The target is an N-acetyltransferase domain-containing protein from Bacteria: MEHAIAHQTDKSRYVLTVDGTEAGACYYVDAGDTREFNHTVIKDAFRGQGLSAPLIKAALDDARGVGKQVIASCSAVAHFIEKNPEYRDLLRPEGI
The starting binder is a nanobody (VHH) of 112 residues: EVQLVESGGGLVQAGGSLRLSCVASGITFSMKLMAWYRQPPGNERDWVATIGGRLSDLADSVKGRFTVSRDNAKNTLYLQMNSLEPEDTATYYCWDIMRDIWGQGTLVTVSS

This is the structural model for those sequences.
């Protein structure tokens, strides 16, 4: 089983494919230097395989690489950051 | 079952304003990630605006003229359209991105 993650800028999402089949996506809204991650979905056929973690990791790594601060409005992304504290430095300070 | 119903479309002269509403039924959750798209006659659907939990973004072609907003207490998404031009003529659709549900559309016609 091979998965790939692609950034579809025109759709404001990162898409996860498994063996060429779309398995999930992580959606965001950009404003200025901030990327707000709003929703993460793994399609039912692909659930239970731990696939949200690599999807979210790729999304956060890309946001860091392009200099975005992050708002984790998606519970899956917030949970990922809680379990992976090295991503906390991306979080936009509260009150901004 | 969740349904989205757009309203507020109609005929307006160039330079005028309209406010579109999209009301969600069958849910008690906030409309956390919503979008507006439009389909001009004979063309593909074009992105207009997206609103997340805290941020929103608009297509370059409507920035400064359109505003997207949401009233979670009413489960309603709004699109305020000012300084309308004939090129804004389209059927406008709301999309609940999280649920992948579209409304039926509301027609906006801008006469010159």
């Amino acid at each position: 089983m091979e998965h790939a993650i692609a950034h579809q800028t025109d759709k404001s999402r990162y898409v996860l494919t498994v063996d060429g089949t779309e398995a999930g996506a992580c959606y965001y809204v950009d404003a200025g230097d901030t990327r707000e991650f709003n929703h993460t979905v793994i399609k039912d056929a692909f659930r239970g395989q731990g696939l949200s973690a690599p999807l979210i990791k790729a999304a956060l790594d890309d946001a860091r690489g392009v200099g975005k601060q992050v708002i984790a409005s998606c519970s899956a992304v917030a949970h990922f950051i809680e379990k992976n504290p090295e991503y906390r430095d991306l979080l936009r300070p509260e009150g901004i | 079952e969740v349904q989205l119903v757009e309203s507020g479309g109609g005929l307006v002269q160039a330079g005028g304003s309209l406010r579109l509403s999209c009301v969600a039924s069958g849910i008690t959750f906030s409309m956390k990630l919503m979008a507006w798209y439009r389909q001009p006659p004979g063309n593909e659907r074009d992105w207009v605006a997206t609103i997340g939990g805290r941020l929103s973004d608009l297509a370059d072609s409507v920035k400064g003229r359109f505003t997207v907003s949401r009233d979670n207490a009413k489960n309603t998404l709004y699109l305020q359209m000012n300084s309308l031009e004939p090129e804004d003529t389209a059927t406008y659709y709301c999309w609940d991105i999280m649920r992948d549900i579209w409304g039926q559309g509301t027609l906006v016609t801008v006469s010159s």

Residues are numbered sequentially along each chain as shown. Every structure and every binding outcome described here came from a computational prediction; none was measured.

The nanobody's three binding loops (CDRs) faced a site on the target built from strand residues, among them S12, Y27 to A31, T34, E36, N38, H39 and I71, with the loop residues D10, K11, G32, S73 and R92 around them. It offered greasy patches, polar groups and charges of both signs. In the starting model, CDR1 placed K32 against the target's S73 and L33 against Y27 and N38. In CDR2, the backbones of G53, R54 and L55 hydrogen-bonded to the target's E36, and L55 also lay against V29, A31, T34 and I71. In CDR3, I97 touched Y27 and M98 touched H39.

The first substitution was L55P, in CDR2. Once it was introduced, the nanobody became a weaker binder, by prediction, and the parent was kept. L55 had covered the target's V29, A31, T34, E36 and I71 while its backbone hydrogen-bonded to E36. With P55, the model settled on no trustworthy placement. Proline's smaller, rigid side chain probably could not replace leucine in this greasy patch.

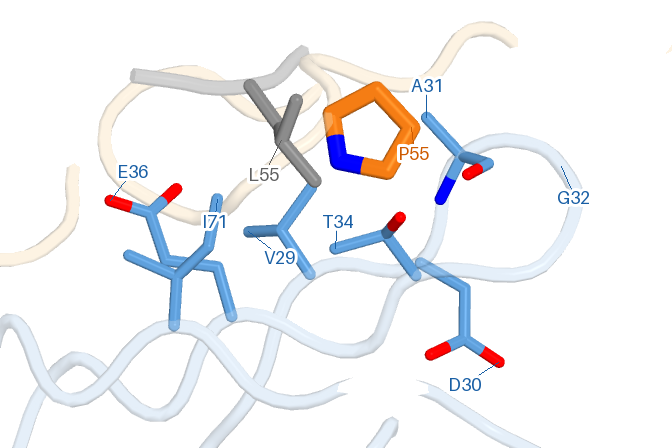
L55P, with the old side chain in gray, the new one in orange and the target's V29, D30, A31, G32, T34, E36 and I71 in blue, the variant laid onto the earlier pose. The close-ups each come from a single predicted structure, whose polar contacts are dashed; the discussion ignores those that don't recur across predictions.

L55F tested the same CDR2 position with a larger, aromatic residue. The variant bound the target worse, probably, and the parent again stayed. F55 was as hydrophobic as the leucine it replaced, yet the model gave no reliable pose for it either. Its bulk may have been too much for the space leucine had filled.

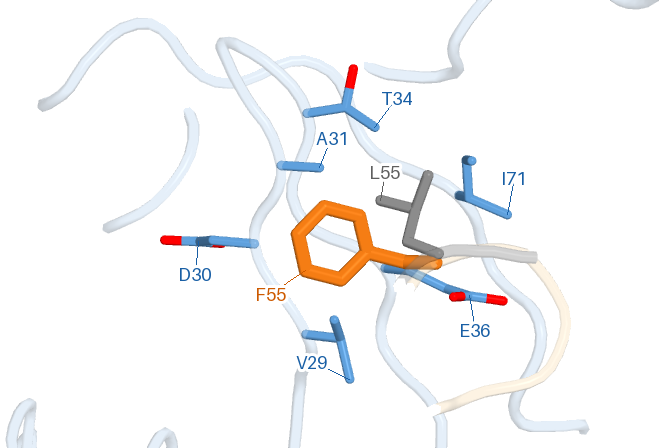
L55F beside the target's V29, D30, A31, T34, E36 and I71, the variant laid onto the earlier pose.

I97Q exchanged a hydrophobic CDR3 residue for a polar one. Binding after the substitution was predicted to be stronger, so I97Q was carried forward. I97 had rested on the target's Y27, and Q97 did the same. The listed contacts therefore do not account for the gain, though glutamine, unlike isoleucine, has a side chain able to form hydrogen bonds.

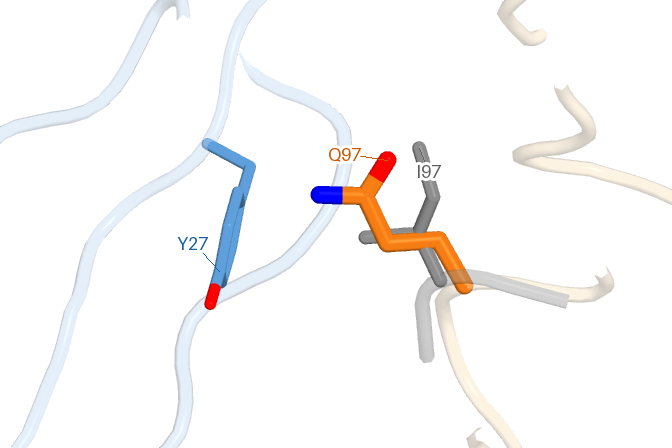
I97Q beside the target's Y27.

I51N placed a polar side chain at the start of CDR2. Against the target, the variant was predicted to perform far worse than the parent, and it was dropped. I51 had made only slight contact with the target's V29, and with N51 the pose could not be trusted. So little contact was at stake that the harm may have arisen within the nanobody, where a polar group could have sat poorly in place of a greasy one.

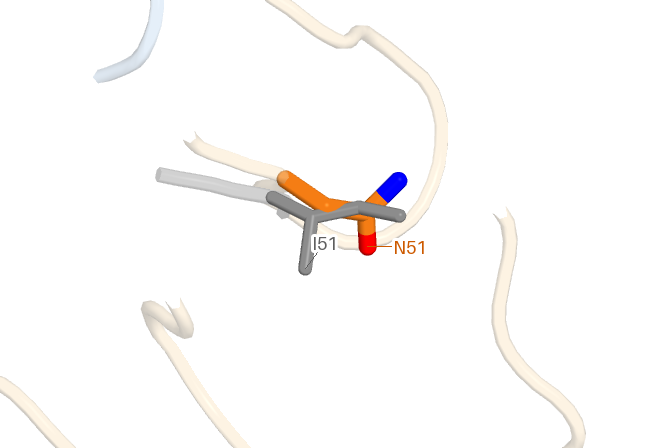
I51N, where no target residue is close enough to be drawn.

L33G removed a whole side chain from CDR1. For this variant, predicted affinity for the target rose relative to the parent, and G33 was carried forward. L33 had lain against the target's Y27 and N38; G33 only grazed V29 and N38. Elsewhere, the binder's R54 now packed on E36, D57 on A31 and W95 on K11, while the backbone of G53 lost its hydrogen bond to N38. Removing leucine's bulk may have let neighboring loops settle closer.

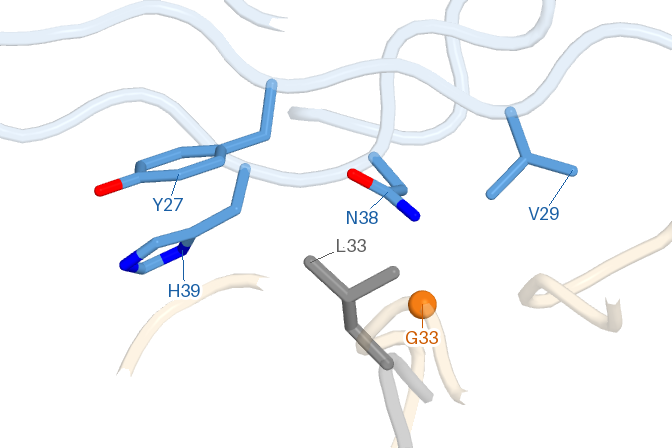
L33G beside the target's Y27, V29, N38 and H39.

G52P changed a CDR2 glycine to proline. Once it was introduced, the nanobody became a far weaker binder, by prediction, and the parent stood. G52 had lightly touched the target's V29, E36 and N38, and P52 left no dependable pose. Glycine has no side chain, so any replacement adds bulk, which may be what this spot could not absorb.

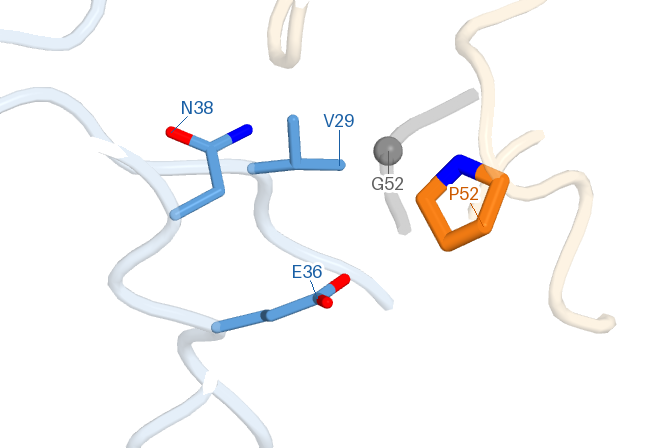
G52P beside the target's V29, E36 and N38, the variant laid onto the earlier pose.

M98I swapped one hydrophobic CDR3 residue for another. The variant bound the target better, probably, and became the new parent. M98 had packed on the target's Y27 and H39, with a backbone hydrogen bond to Y27. I98 kept the packing but not that bond, while the neighboring Q97 gained a hydrogen bond to N38. The compact isoleucine may have suited the two aromatic residues while leaving Q97 better placed.

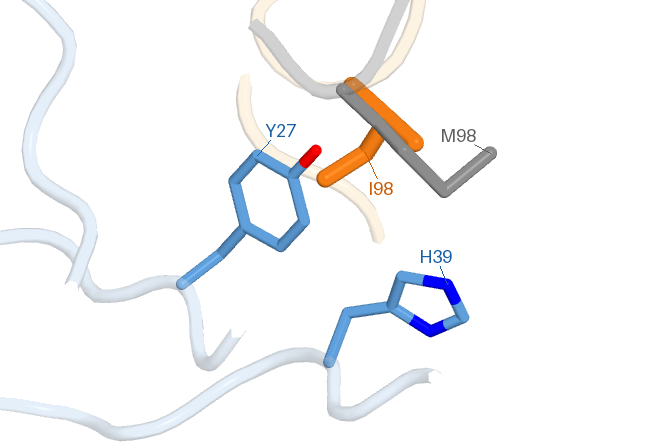
M98I beside the target's Y27 and H39.

Q97A cut the CDR3 glutamine back to a methyl group. Binding after the substitution was predicted to be much weaker, and Q97 was retained. In the parent, the Q97 side chain hydrogen-bonded to the backbone of the target's K11, S12 and Y28 and to N38, and it packed on Y27. Alanine can form none of those side-chain hydrogen bonds, a likely reason why no convincing pose emerged.

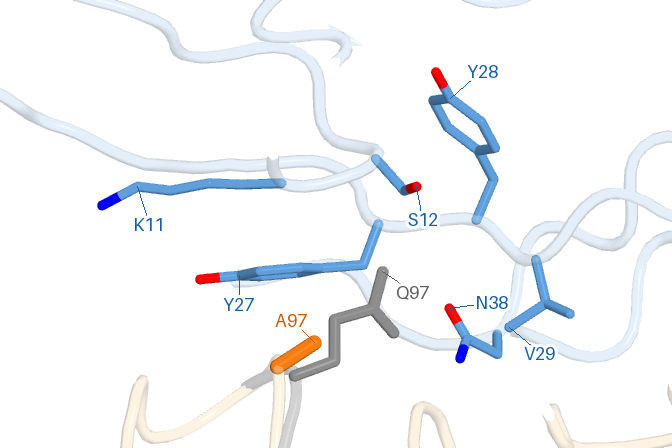
Q97A beside the target's K11, S12, Y27, Y28, V29 and N38, the variant laid onto the earlier pose.

R54L replaced a positively charged CDR2 residue with a hydrophobic one. Against the target, the variant was predicted to perform far worse than the parent, so R54 stayed. R54 had packed on the target's E36 and I71, with a backbone hydrogen bond to E36. L54 kept the bond and the contact with E36 but lost I71. Leucine also has no positive charge to set beside the acidic E36, which probably mattered.

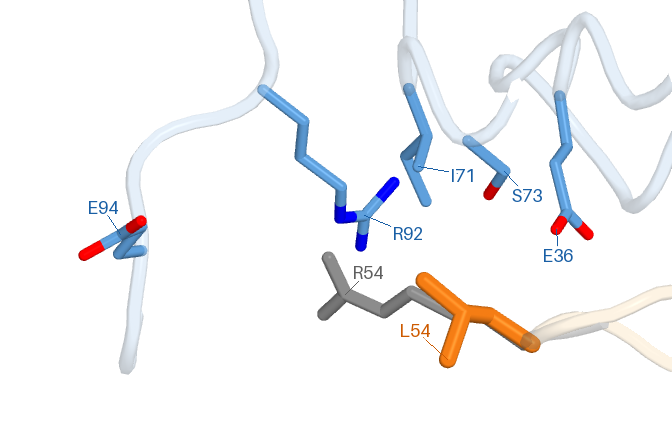
R54L beside the target's E36, I71, S73, R92 and E94.

R54Y put an aromatic residue at the same position. For this variant, predicted affinity for the target fell far below the parent's, and it was set aside. The whole pose shifted: Y54 packed on the target's S73, C74, S75 and A78 and shared a backbone hydrogen bond with A72, leaving E36 behind. D57 lost A31, and Q97 lost its bonds to the backbone of K11 and S12. Tyrosine, too, lacks arginine's charge.

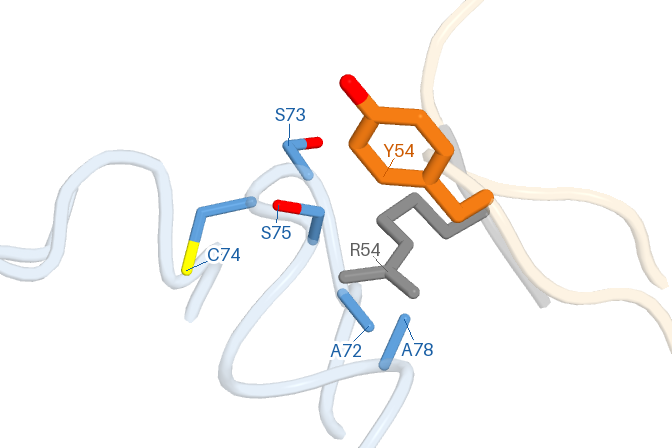
R54Y beside the target's A72, S73, C74, S75 and A78, the old binder laid onto the new pose.

R54W tried the largest aromatic side chain there. Once it was introduced, the nanobody became a far weaker binder, by prediction, and the parent held. Yet W54 kept every contact listed for R54: the backbone hydrogen bond to E36 and the packing on E36 and I71. Contacts alone do not explain the drop; the missing positive charge is again a plausible cause.

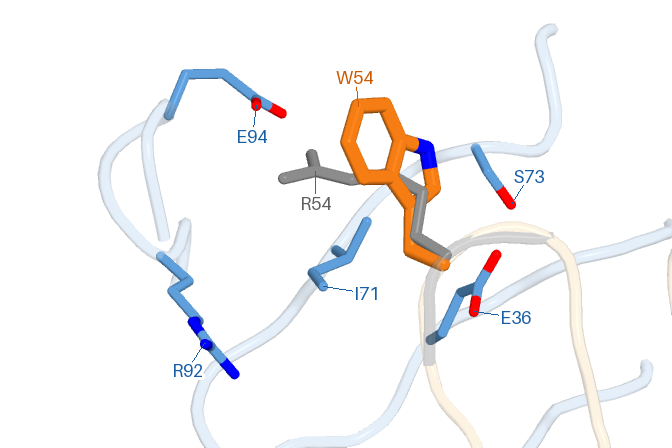
R54W beside the target's E36, I71, S73, R92 and E94.

G33T returned a side chain to CDR1, this time a small polar one. The variant bound the target far worse, probably, and G33 was kept. G33 had only skimmed the target's V29 and N38. T33 hydrogen-bonded to N38, but Q97 lost its own hydrogen bond to that residue. One bond thus took the place of another, and the added bulk may have disturbed the fit.

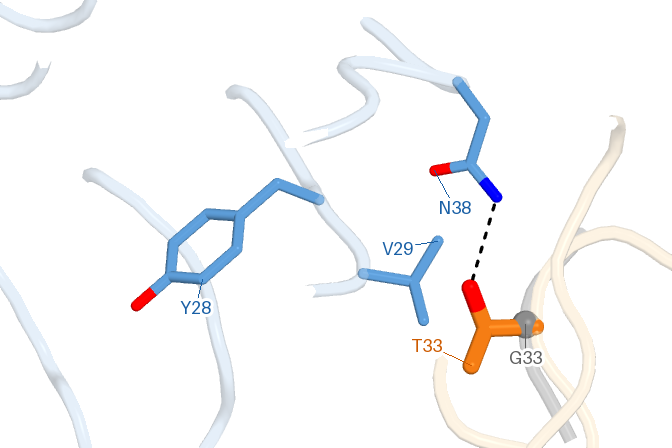
G33T beside the target's Y28, V29 and N38.

D57S exchanged an acidic CDR2 residue for a smaller, neutral one. Binding after the substitution was predicted to be much weaker, and D57 remained. D57 had packed on the target's A31; S57 instead hydrogen-bonded to the backbone of D30. The new bond did not rescue the variant, and the contacts give no clear reason, though the lost charge may have contributed.

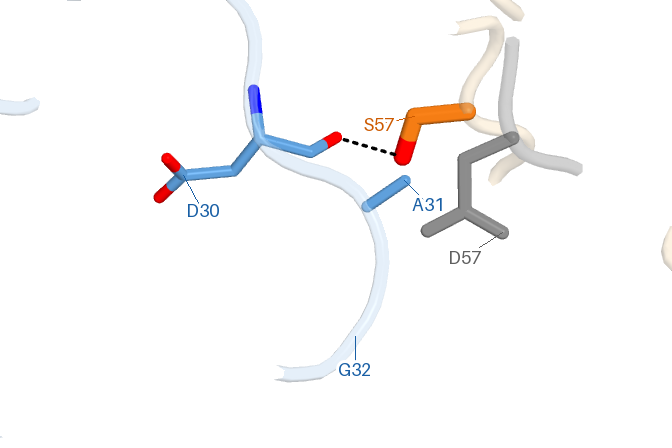
D57S beside the target's D30, A31 and G32.

G52D put an acidic side chain at the CDR2 glycine. Against the target, the variant was predicted to perform far worse than the parent, and it was discarded. G52 had brushed V29 and E36, and D52 yielded no credible pose. Besides adding bulk, aspartate would bring a negative charge near the target's own acidic E36.

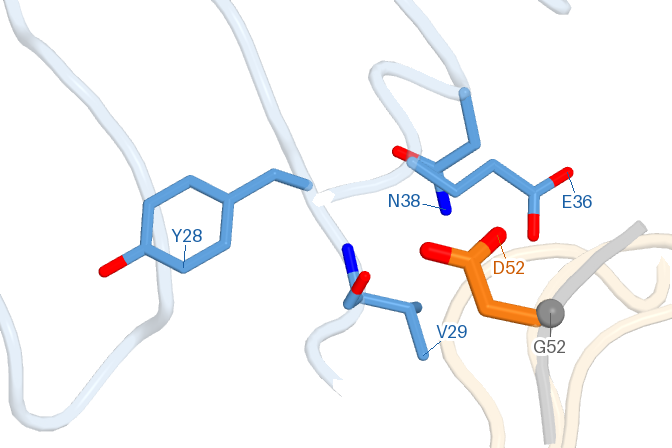
G52D beside the target's Y28, V29, E36 and N38, the variant laid onto the earlier pose.

G52S made a gentler change at that glycine, adding a small, uncharged side chain. For this variant, predicted affinity for the target fell far below the parent's, and G52 stayed. On paper S52 gained contacts, packing on V29 and hydrogen-bonding to E36 and N38. These did not pay off, which suggests that even a little extra bulk was costly here.

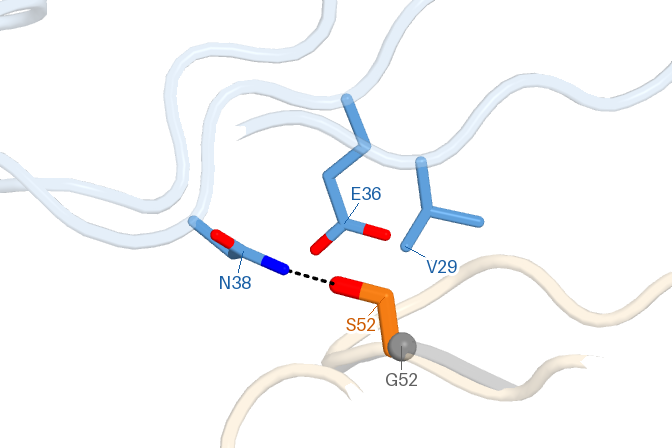
G52S beside the target's V29, E36 and N38.

I98H introduced a polar aromatic ring in CDR3. Once it was introduced, the nanobody became a weaker binder, by prediction, and I98 was kept. H98 still packed on the target's Y27 and H39, as I98 had, but Q97 lost its hydrogen bond to N38. Histidine's greater polarity probably suited this contact less well than isoleucine's plain hydrocarbon.

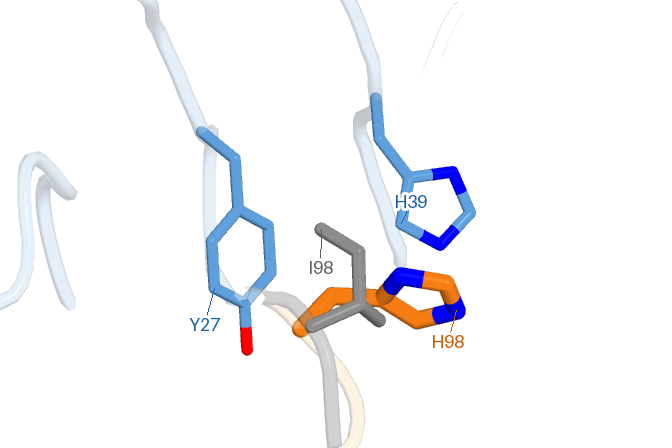
I98H beside the target's Y27 and H39.

Q97W placed a large aromatic residue at the CDR3 glutamine. The variant bound the target far worse, probably, and the parent was unchanged. Q97 had hydrogen-bonded to the backbone of K11, S12 and Y28 and to N38, besides packing on Y27. W97 gave no pose worth trusting. Tryptophan is much bulkier and cannot reproduce glutamine's set of hydrogen bonds.

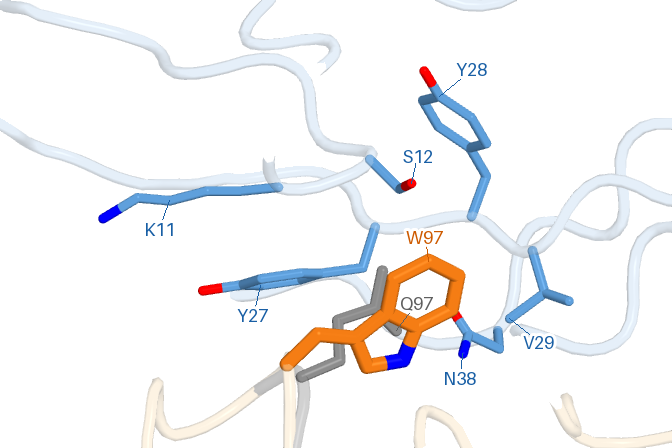
Q97W beside the target's K11, S12, Y27, Y28, V29 and N38, the variant laid onto the earlier pose.

G53I gave a CDR2 glycine a branched hydrophobic side chain. Binding after the substitution was predicted to be stronger, and I53 was carried forward. G53 had offered only a backbone hydrogen bond to the target's E36. I53 kept that bond and also packed on N38 and S73, a contact surface that glycine, having no side chain, could not supply.

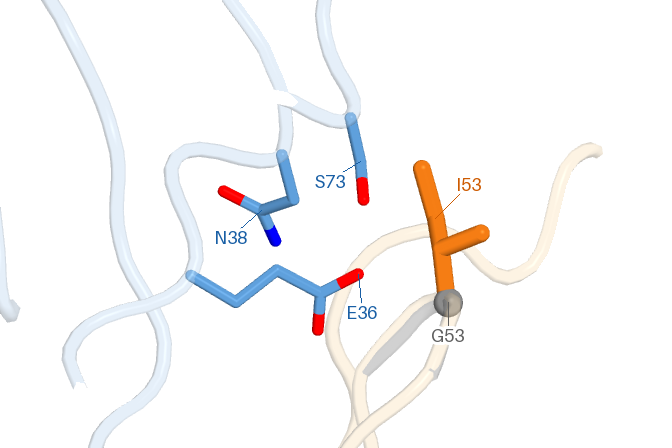
G53I beside the target's E36, N38 and S73.

That closed the series. The best design overall was the G53I variant, which combined L33G, I97Q, M98I and G53I and was predicted to bind far better than the starting nanobody: EVQLVESGGGLVQAGGSLRLSCVASGITFSMKGMAWYRQPPGNERDWVATIGIRLSDLADSVKGRFTVSRDNAKNTLYLQMNSLEPEDTATYYCWDQIRDIWGQGTLVTVSS

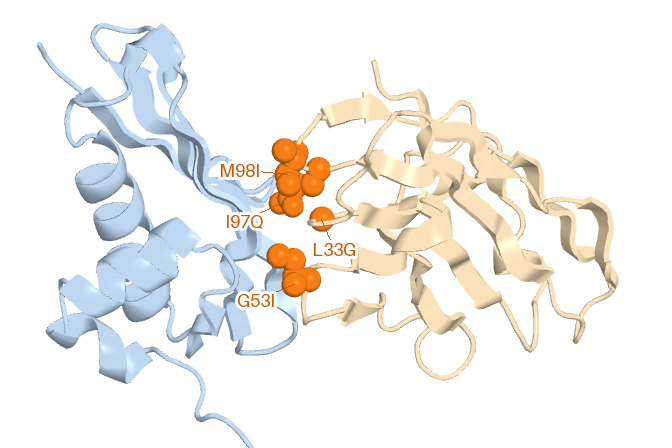
The whole final complex, with the target in pale blue, the binder in pale orange and the side chains that differ from the start as orange spheres.

Taken together, the predictions favor a binder that meets this target with three groups of residues. In CDR3, position 97 wants a polar side chain of glutamine's size, able to hydrogen-bond to the backbone of K11, S12 and Y28 and to N38; isoleucine, alanine and tryptophan all fared worse. Beside it, position 98 favors a compact hydrophobic residue against Y27 and H39, with isoleucine ahead of both methionine and histidine.

In CDR2, leucine at 55 suits the patch formed by A31, T34, E36 and I71, and neither proline nor phenylalanine replaced it. Arginine at 54 is best kept near E36, since every uncharged substitute was predicted to be far worse. Aspartate at 57 also seems worth keeping, although only serine was tried and the reason is unclear. Isoleucine at 53 adds useful packing on N38 and S73.

Neighboring glycines should not be treated alike. Position 53 welcomed a side chain, while 52 tolerated none of those tried, and 33, in CDR1, did better as glycine than as leucine or threonine. I51 is best left hydrophobic, on the evidence of one substitution. The final model also showed K32 hydrogen-bonding to H39 and D100 forming a salt bridge with K11, but neither residue was varied, so their importance remains untested. Finally, an added contact is no guarantee: S52, T33 and S57 each gained a hydrogen bond and were still predicted to bind far worse.